# Designing an antibody Fv against antibiotic biosynthesis monooxygenase

The target, antibiotic biosynthesis monooxygenase from a Caldilineaceae bacterium: MIIIGGDMKIKVEHRADAIAAFVAMQQASQAEEGCITYVFSADLEAEDTIHLFEIWEDTETLAAHGQTAHMAAFREKMANYRISANIGRYSAEPAS

The starting Fv, with heavy and light chains each numbered sequentially: VH: EVQLVESGGGLVQPGGSLRLSCAASGFDPSRRIFHWVRQAPGKGLEWVAAIKTNRGLTYYADSVKGRFTISADTSKNTAYLQMNSLRAEDTAVYYCSRPEKIYILDVWGQGTLVTVSS VL: DIQMTQSPSSLSASVGDRVTITCRASQDIHIQLAWYQQKPGKAPKLLIYSADKLQSGVPSRFSGSRSGTDFTLTISSLQPEDFATYYCQQSAYMPFTFGQGTKVEIK

This is the structural model for those sequences.
Amino acid sequence: MIIIGGDMKIKVEHRADAIAAFVAMQQASQAEEGCITYVFSADLEAEDTIHLFEIWEDTETLAAHGQTAHMAAFREKMANYRISANIGRYSAEPAS
Amino acid sequence: EVQLVESGGGLVQPGGSLRLSCAASGFDPSRRIFHWVRQAPGKGLEWVAAIKTNRGLTYYADSVKGRFTISADTSKNTAYLQMNSLRAEDTAVYYCSRPEKIYILDVWGQGTLVTVSS
Amino acid sequence: DIQMTQSPSSLSASVGDRVTITCRASQDIHIQLAWYQQKPGKAPKLLIYSADKLQSGVPSRFSGSRSGTDFTLTISSLQPEDFATYYCQQSAYMPFTFGQGTKVEIK
């Protein structure tokens, strides 16, 4: 399994529009065959921070995720809303 | 060799119920989605429902939401479509489809006919 | 929902003709477009996936192309076995949606 985790800082003046883009991306990504988990979460303290957590079956399904129409749409919108991102990729298996 | 076999079609009165089955064999275990697609007599193809078996996530066409329920039994490699409150417009051949390639409906069953009439 | 507008709804052609069928998506679907062939009483058969990739076992006279949200299926030289109904289908967003179909008939 592949785990993606981290956070993004967004322009607060665009927060409502950014949240709509995150929800659309989340719903479309969850429908992908190889997606096990895909969620965006608002930070409890920092208004500008959105957390990301994803689990993918394998590198092939994660690569296919990168080629989707919803990924392309999300990248275009985030160019206007995102300040920075700190995202890691990990190979993982369920603990015993 | 991959195969899909639908069953459970038949004649039913409006307001009635039917349960369709789609038995899969020969698929890569990593393929975790089933689709139902229907075709009314003389009409085009209409996507109906899908289930991702890894988390049980379900998706429905607006025309069937609240009346149809898709489910799966992964131990039997089988998907089901419970059809309730059937209407004349639900009359169709119902196909099961399942990807062998990622995101592509490349494998289809031969279909099962559902006829809803008085 | 994404509407797939397919044209024409039917056409008549002779063996050897070049046939072109078009499909337009109501919003961007990137390359997530497939073409199917269906003969009476049979399940659909995949011809083209990812807009322009030929499925294994499908004759090379079939090809697909994309320009933005416009997609084209071309049969370069129609054969007797190609008289069928053809559908486009998007798989970018659920619910998946099909074009209404194009019936290719013998002239």
């Amino acid at each position: 399994m592949i785990i993606i985790g981290g956070d993004m800082k967004i322009k607060v003046e665009h927060r409502a529009d950014a949240i709509a883009a995150f929800v659309a991306m989340q719903q479309a990504s969850q429908a992908e065959e190889g997606c096990i988990t895909y969620v965006f979460s608002a930070d409890l303290e920092a208004e500008d921070t959105i957390h990301l957590f994803e689990i993918w079956e394998d590198t092939e399904t994660l690569a296919a995720h990168g080629q989707t129409a919803h990924m392309a749409a999300f990248r275009e919108k985030m160019a206007n809303y995102r300040i920075s991102a700190n995202i890691g990729r990990y190979s993982a298996e369920p603990a015993s | 060799e991959v195969q899909l076999v639908e069953s459970g079609g038949g004649l039913v009165q409006p307001g009635g119920s039917l349960r369709l089955s789609c038995a899969a064999s020969g698929f890569d275990p990593s393929r975790r989605i089933f689709h139902w697609v229907r075709q009314a007599p003389g009409k085009g193809l209409e996507w109906v429902a899908a289930i991702k078996t890894n988390r049980g996530l379900t998706y429905y066409a607006d025309s069937v939401k609240g009346r149809f329920t898709i489910s799966a039994d992964t131990s039997k490699n089988t998907a089901y479509l419970q059809m309730n409150s059937l209407r004349a417009e639900d009359t169709a051949v119902y196909y099961c489809s399942r990807p062998e390639k990622i995101y592509i409906l490349d494998v289809w069953g031969q279909g099962t006919l559902v006829t809803v009439s008085s | 929902d994404i509407q797939m507008t397919q044209s024409p709804s039917s056409l008549s052609a002779s063996v050897g003709d070049r046939v072109t069928i078009t499909c337009r998506a109501s919003q961007d679907i990137h390359i997530q477009l497939a073409w199917y062939q269906q003969k009476p009483g049979k399940a659909p058969k995949l011809l083209i996936y990812s807009a322009d990739k030929l499925q294994s076992g499908v004759p090379s006279r079939f090809s697909g192309s994309r320009s933005g949200t416009d997609f084209t299926l071309t049969i370069s030289s129609l054969q007797p076995e190609d008289f069928a109904t053809y559908y486009c289908q998007q798989s970018a967003y659920m619910p998946f949606t099909f074009g209404q179909g194009t019936k290719v008939e013998i002239k």

All structures and outcomes here are computed predictions, untested by experiment.

## Trial 1

What do heavy Leu57Ile/Tyr59Arg and light Tyr93Lys do to the starting design?

Prediction: The variant ranks worse and cannot be placed reliably on the target. In the baseline, heavy Leu57 grazes target Gln30 and heavy Tyr59 rests on target Ala31. Light Tyr93 covers target Ala28, Ala69 and His70, hydrogen-bonding to the His70 backbone. Charged side chains may suit these alanine-rich surfaces poorly, though no swap can be blamed individually.

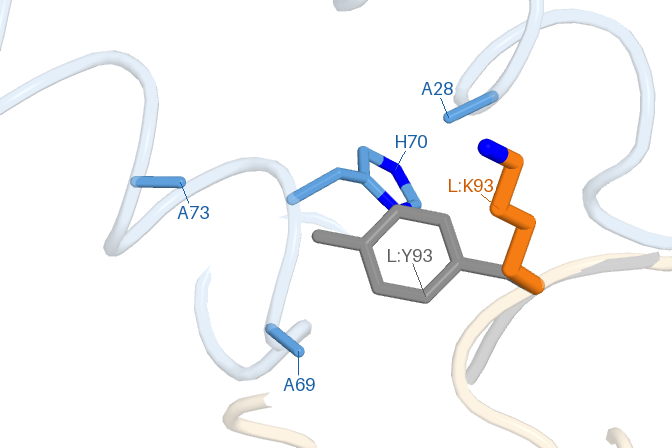
Light Tyr93Lys overlaid on the earlier pose near target Ala28, Ala69, His70 and Ala73, with the old side chain gray, the new orange and the target blue. The close-ups each come from a single predicted structure, whose polar contacts are dashed; the discussion ignores those that don't recur across predictions.

## Trial 2

How does heavy Lys52Arg, in CDR-H2, fare?

Prediction: It is predicted to be damaging, leaving the pose uncertain. The lysine hydrogen-bonds to the backbone of target Gln30, Glu32 and Cys35, where a helix runs into a loop. Arginine keeps the charge, but its broad, flat tip probably fits these carbonyls less well than a compact amine.

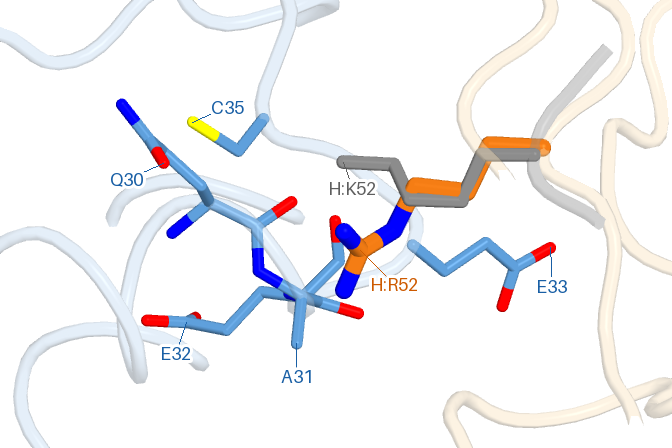
Heavy Lys52Arg overlaid on the earlier pose, beside target Gln30 through Glu33 and Cys35.

## Trial 3

What follows from heavy Arg31Ser in CDR-H1?

Prediction: The design ranks worse, with no dependable pose. The arginine forms a salt bridge with target Glu33, which short, neutral serine cannot reproduce. Positive charge seems useful beside this acidic loop.

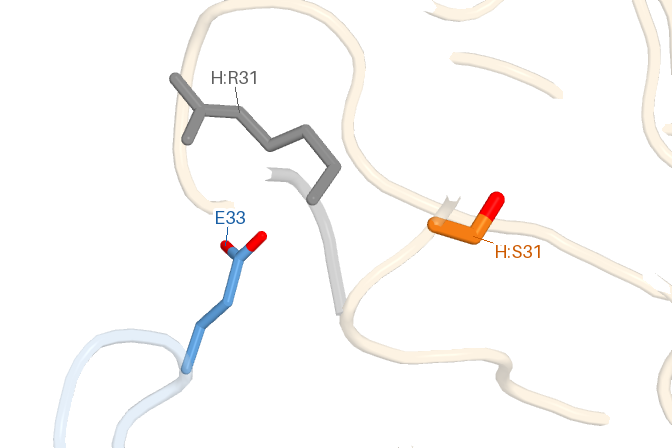
Heavy Arg31Ser overlaid on the earlier pose, with target Glu33.

## Trial 4

What is the effect of heavy Lys101Met in CDR-H3?

Prediction: The swap is predicted to be harmful, and the binding mode becomes unclear. The lysine only brushes target Glu33, so direct contact explains little. Its charge may attract the acidic loop from a distance.

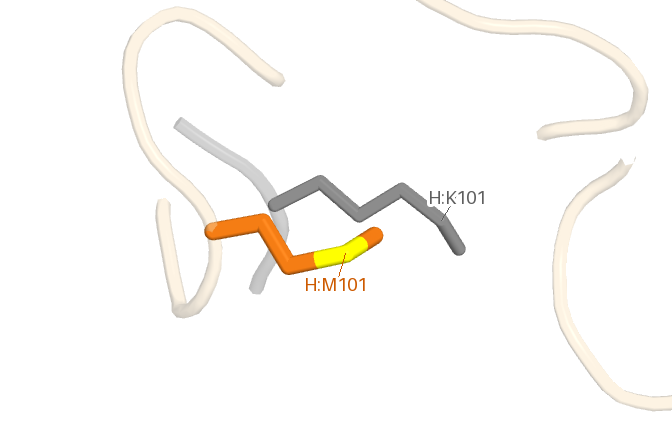
Heavy Lys101Met, with no target residue close enough to draw.

## Trial 5

How does heavy Ile33Thr, in CDR-H1, compare with the baseline?

Prediction: The modelled interface improves, and this becomes the baseline. Isoleucine merely packs against target Glu33, whereas threonine hydrogen-bonds to it through both side chain and backbone. A hydroxyl is plausibly a better neighbor for a carboxylate. Nearby, heavy Ser30 meets target Glu57, and heavy Asn54 takes over heavy Arg55's bond to the target Ile36 backbone.

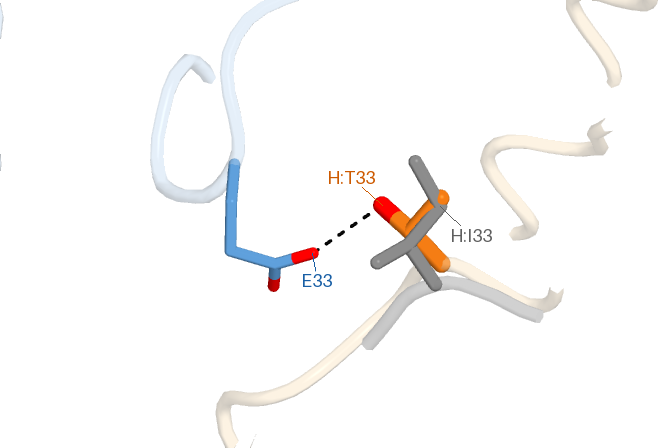
Heavy Ile33Thr beside target Glu33.

## Trial 6

What happens with heavy Asn54Leu/Arg55His/Leu57Tyr in CDR-H2?

Prediction: The set is predicted to be tolerated, without displacing the baseline. Heavy Leu54 packs on target Ile36 instead of bonding to its backbone, and heavy His55 supplies that bond. Heavy Tyr57 lies against target Gln30 as leucine does. The exchange of roles may explain the even result.

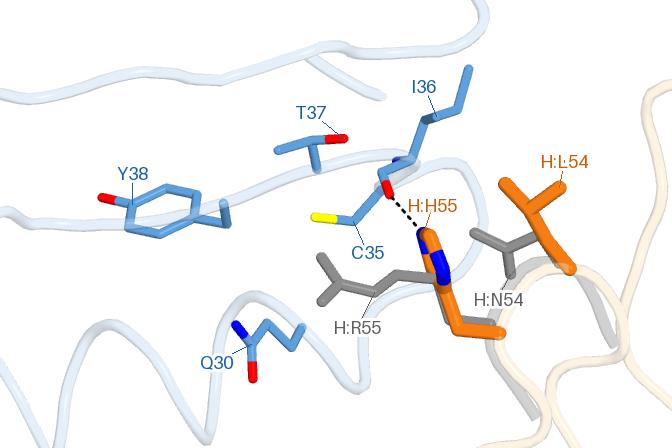
Heavy Asn54Leu/Arg55His near target Gln30 and Cys35 through Tyr38.

## Trial 7

What does heavy Ile102Ser do in CDR-H3?

Prediction: The variant ranks far worse and has no trustworthy pose. Baseline contacts do not explain this, since the isoleucine holds no consistent contact there. In the starting design, however, it packs on target Glu60, Thr61 and Ala64, so its nonpolar bulk may matter against that helix.

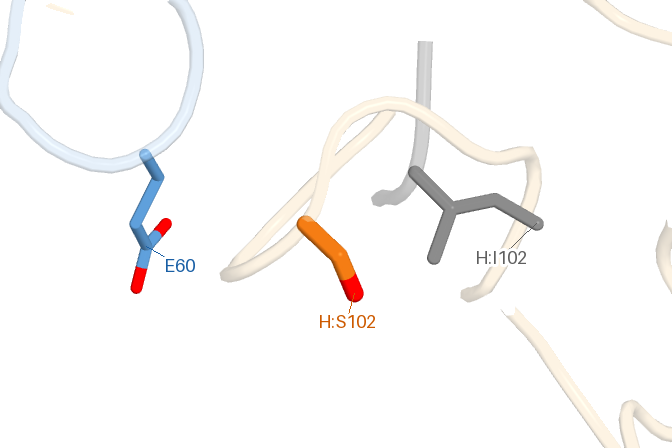
Heavy Ile102Ser near target Glu60.

## Trial 8

How do heavy Arg55Asn/Glu100Leu and light His30Ser fare together?

Prediction: The design is predicted to bind more tightly, and all three swaps enter the baseline. Heavy Asn55 hydrogen-bonds to the target Cys35 backbone, where arginine only skims target Ile36 and Thr37. Heavy Asn54 shifts its bonding from target Ile36 to the Cys35 backbone and Glu57.

Heavy position 100 has no stable contact either way, though removing an acid might help near an acidic target. Light Ser30 keeps target Ala69 but gives up histidine's packing on Gln67 and Thr68. The credit cannot be divided among the swaps.

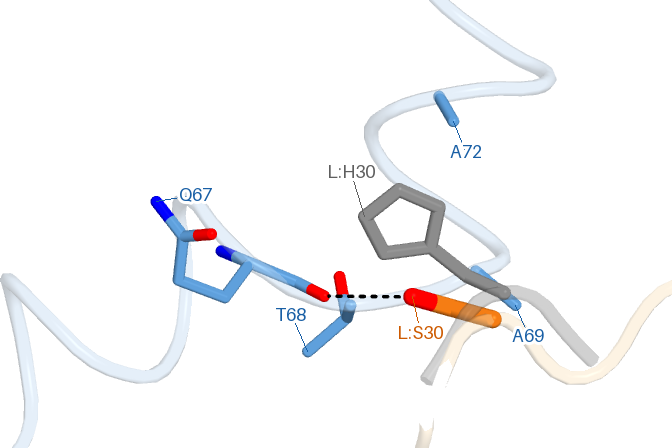
Light His30Ser near target Gln67, Thr68, Ala69 and Ala72.

## Trial 9

Does heavy Asn55Val change the picture?

Prediction: It ranks about level, so asparagine stays. Valine trades the bond to the target Cys35 backbone for packing on target Ile36, while heavy Arg32 gains packing on target Glu57. This position apparently accepts polar or nonpolar contact.

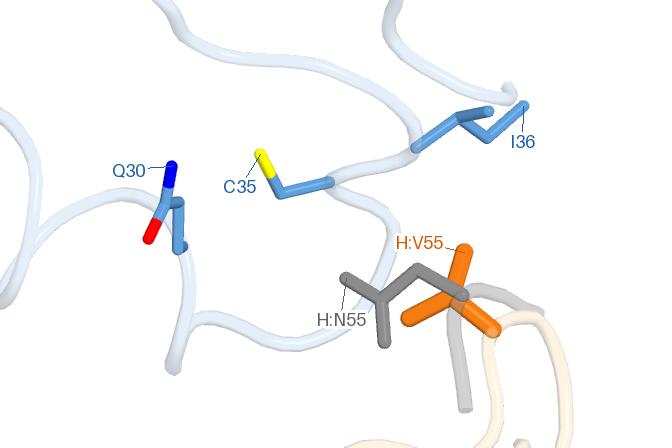
Heavy Asn55Val with target Gln30, Cys35 and Ile36.

## Trial 10

What comes of heavy Tyr59Ser in CDR-H2?

Prediction: The modelled interface deteriorates. Tyrosine covers target Ala31, which serine seems too short to reach. Heavy Leu57 moves onto that alanine and heavy Asn55 bonds to the target Gln30 backbone, but light Tyr93 loses its bond to the target His70 backbone. The ring probably helps seat the Fv.

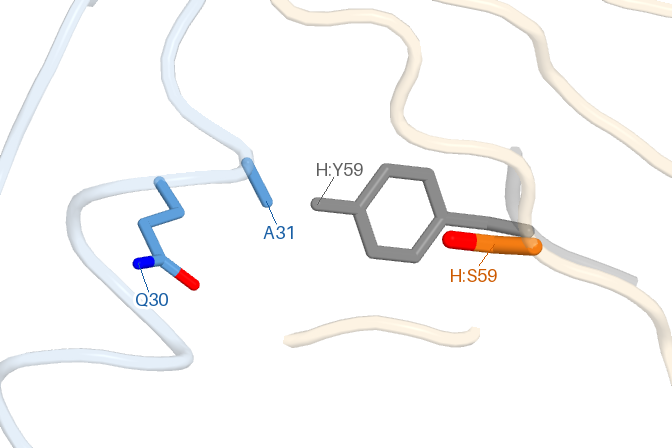
Heavy Tyr59Ser beside target Gln30 and Ala31.

## Trial 11

What about heavy Arg32Tyr/Tyr59Phe with light Asp28Glu?

Prediction: This combination ranks worse. Heavy Tyr32 packs on target Glu33 and Glu57, but replaces the salt bridge to Glu57 with a neutral hydrogen bond. Heavy Phe59 still covers target Ala31, and light position 28 stays at the fringe of target Ala69. Heavy Thr33 loses its side-chain bond to target Glu33, and heavy Asn54 its bond to target Cys35. These polar losses may be responsible, but no swap is isolated.

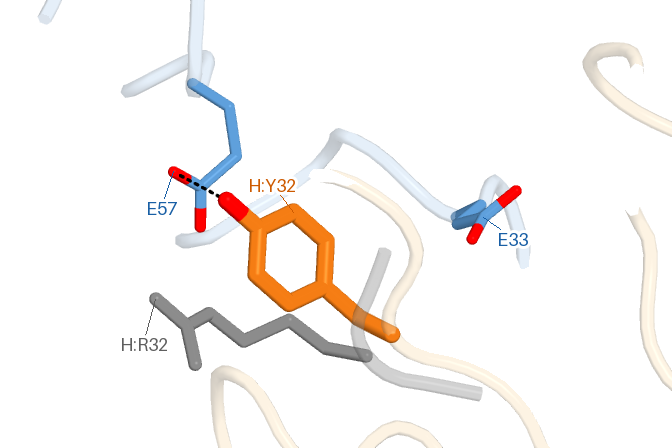
Heavy Arg32Tyr with target Glu33 and Glu57.

## Trial 12

How does heavy Tyr103Asn, in CDR-H3, perform?

Prediction: The swap is predicted to be advantageous and joins the baseline. Tyrosine hydrogen-bonds to target Glu32 and packs on Glu32, Glu33, Ala64 and Thr68. Asparagine gives this up for a bond to the target Glu33 backbone. Gripping the loop's main chain seems more valuable here than broad coverage.

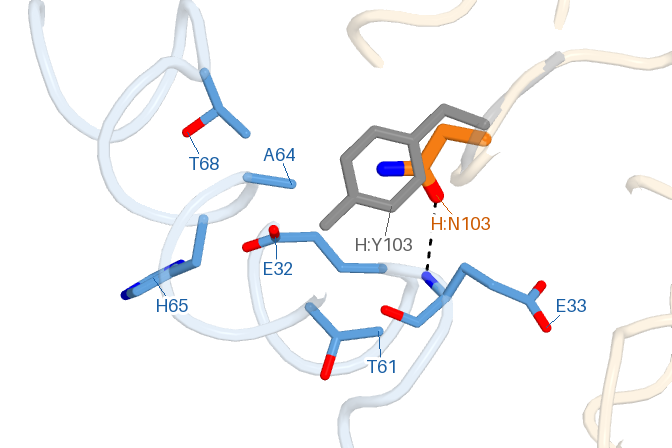
Heavy Tyr103Asn among target Glu32, Glu33, Thr61, Ala64, His65 and Thr68.

## Trial 13

What does light Met94Asn do in CDR-L3?

Prediction: Binding is predicted to be weaker. Both side chains make only glancing contact with target Ala31, so the contacts leave this result unexplained.

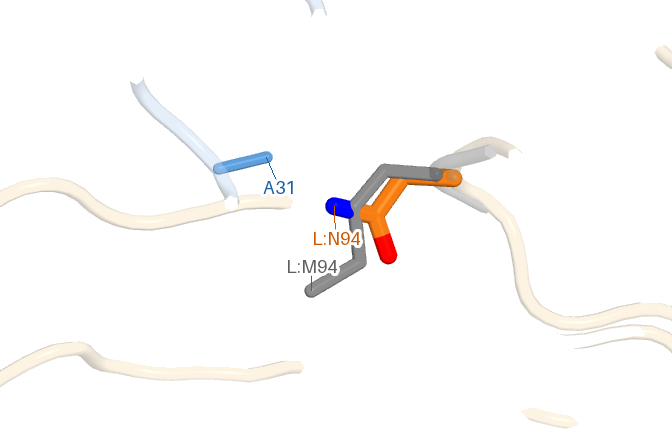
Light Met94Asn near target Ala31.

## Trial 14

Where does heavy Asn103His stand against the baseline?

Prediction: It is predicted to be harmless, and asparagine is retained. Histidine keeps the bond to the target Glu33 backbone and adds packing on target Glu32 and Glu33, while heavy Asn55 loses its bond to target Cys35. The shared backbone bond may be what separates both residues from tyrosine.

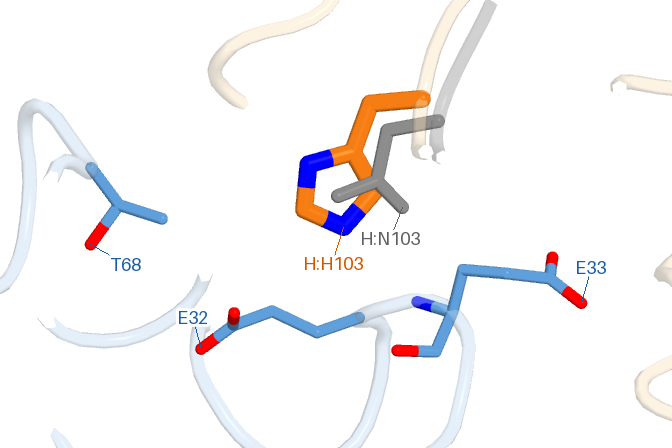
Heavy Asn103His with target Glu32, Glu33 and Thr68.

## Trial 15

What results from heavy Arg32Ser/Asn54Pro/Tyr59Phe?

Prediction: The modelled interface deteriorates sharply. Heavy Ser32 loses arginine's salt bridge, which in this baseline goes to target Glu33. Heavy Pro54, unable to donate hydrogen bonds, abandons target Cys35, Ile36 and Glu57. Heavy Phe59 still covers target Ala31 but lacks the hydroxyl that now bonds to the Gln30 and Ala31 backbone. Heavy Thr33 and Asn55 also lose bonds, suggesting a wider unraveling that cannot be pinned on one swap.

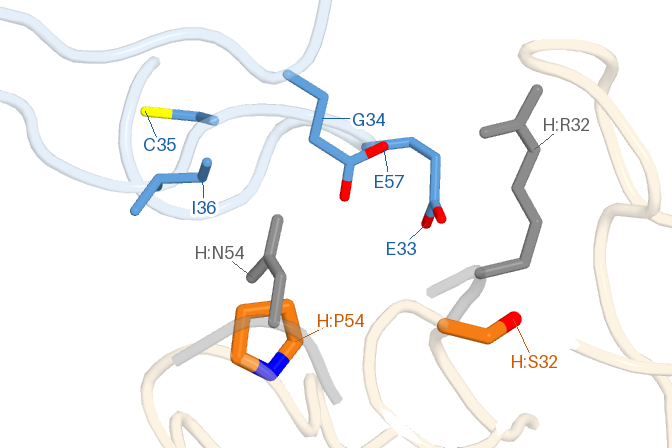
Heavy Arg32Ser/Asn54Pro near target Glu33 through Ile36 and Glu57.

## Trial 16

How does heavy Thr33Val fare?

Prediction: The variant ranks far worse. Valine has nearly threonine's shape, with a methyl replacing the hydroxyl. Its hydrogen bonds to target Glu33 give way to simple packing, and heavy Asn54 slips off target Ile36. This points to the hydroxyl, more than size, as threonine's advantage.

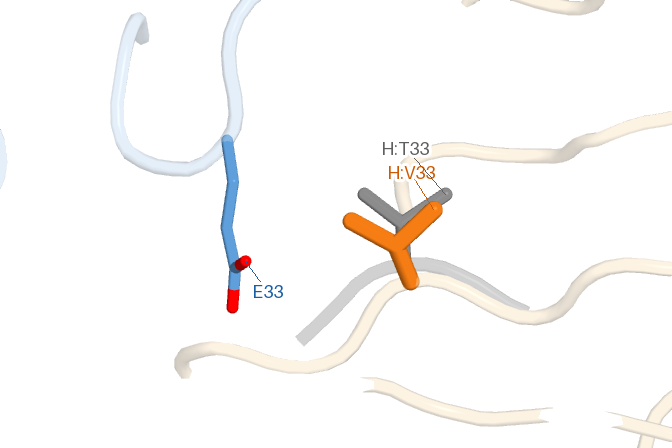
Heavy Thr33Val beside target Glu33.

## Trial 17

And what does heavy Thr33Asp do?

Prediction: It is predicted to be damaging. Aspartate loses threonine's bonds and puts a negative charge beside target Glu33. Heavy Pro99 and Asn103 gain contacts with that glutamate, but heavy Lys52 loses its bond to the target Cys35 backbone. Polarity alone appears insufficient: the position seems to need a donor.

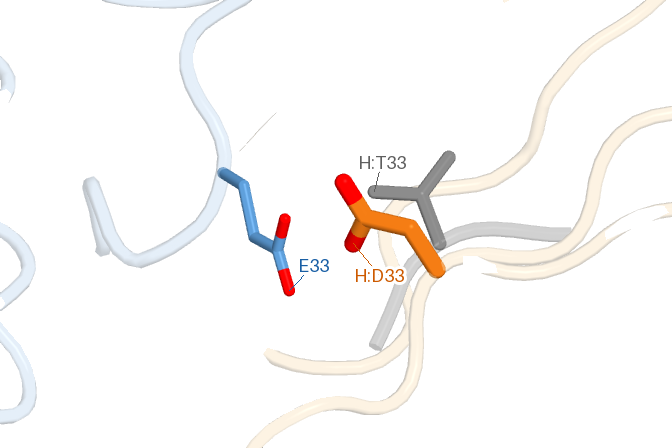
Heavy Thr33Asp beside target Glu33.

## Trial 18

What is the outcome of heavy Asn54Tyr/Pro99Ile with light Ser30Thr?

Prediction: The design is predicted to bind much more weakly. Heavy Tyr54 still packs on target Ile36 but loses asparagine's bonds to target Cys35 and Glu57, while heavy Asn55 and Tyr59 also lose bonds to the target backbone. Heavy Ile99 packs on target Glu33, light Thr30 adds contacts with target Gln67 and Thr68, and heavy Arg32 pairs with target Glu57. These gains apparently cannot offset the disrupted CDR-H2, though the swaps' separate effects are unknown.

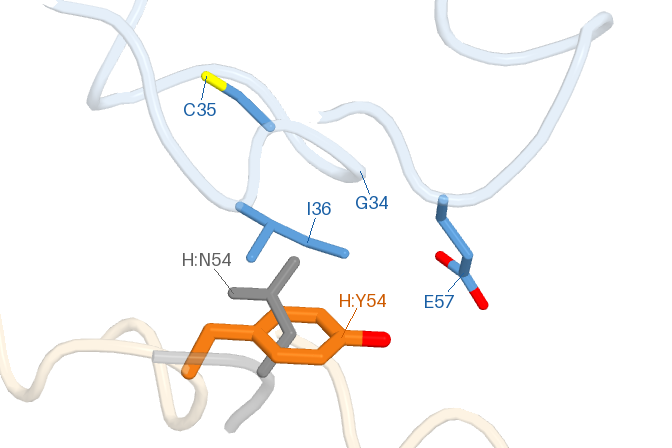
Heavy Asn54Tyr with target Gly34, Cys35, Ile36 and Glu57.

## What the predictions favor

The best design comes from trial 12 and carries heavy Ile33Thr/Arg55Asn/Glu100Leu/Tyr103Asn and light His30Ser. It ranks far better than the start, with moderate confidence in its modelled interface.

Its sequence: VH: EVQLVESGGGLVQPGGSLRLSCAASGFDPSRRTFHWVRQAPGKGLEWVAAIKTNNGLTYYADSVKGRFTISADTSKNTAYLQMNSLRAEDTAVYYCSRPLKINILDVWGQGTLVTVSS VL: DIQMTQSPSSLSASVGDRVTITCRASQDISIQLAWYQQKPGKAPKLLIYSADKLQSGVPSRFSGSRSGTDFTLTISSLQPEDFATYYCQQSAYMPFTFGQGTKVEIK

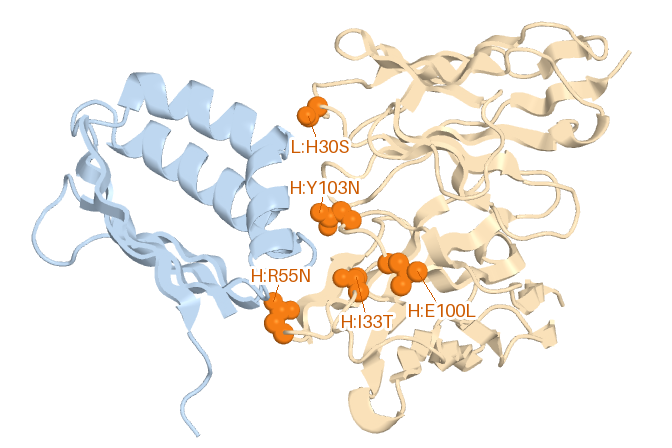
The final complex, with the target pale blue, the binder pale orange and side chains that differ from the start as orange spheres.

The predictions favor hydrogen-bond donors around the target's acidic loop, Glu32 through Cys35. Target Glu33 is central, taking a hydroxyl from heavy Thr33 and a backbone bond from asparagine or histidine at heavy 103. Heavy Lys52 suits the neighboring carbonyls, and heavy Arg31, Arg32 and Lys101 supply positive charge. Heavy Asn54 and Asn55 engage the stretch at target Cys35 and Ile36, although position 55 also accepts valine, and leucine at 54 is tolerated alongside other swaps.

On the flanking helices, the models favor larger side chains: heavy Tyr59 on target Ala31, heavy Ile102 against target Glu60, Thr61 and Ala64, and probably light Tyr93 over target Ala28, Ala69 and His70.

They disfavor nonpolar or acidic residues at heavy 33, arginine at heavy 52, serine at heavy 59 or 102, asparagine at light 94 and loss of positive charge at heavy 31 or 101. Combinations that strip CDR-H2 of its bonds to the target backbone are also predicted to be harmful, even when they add packing elsewhere.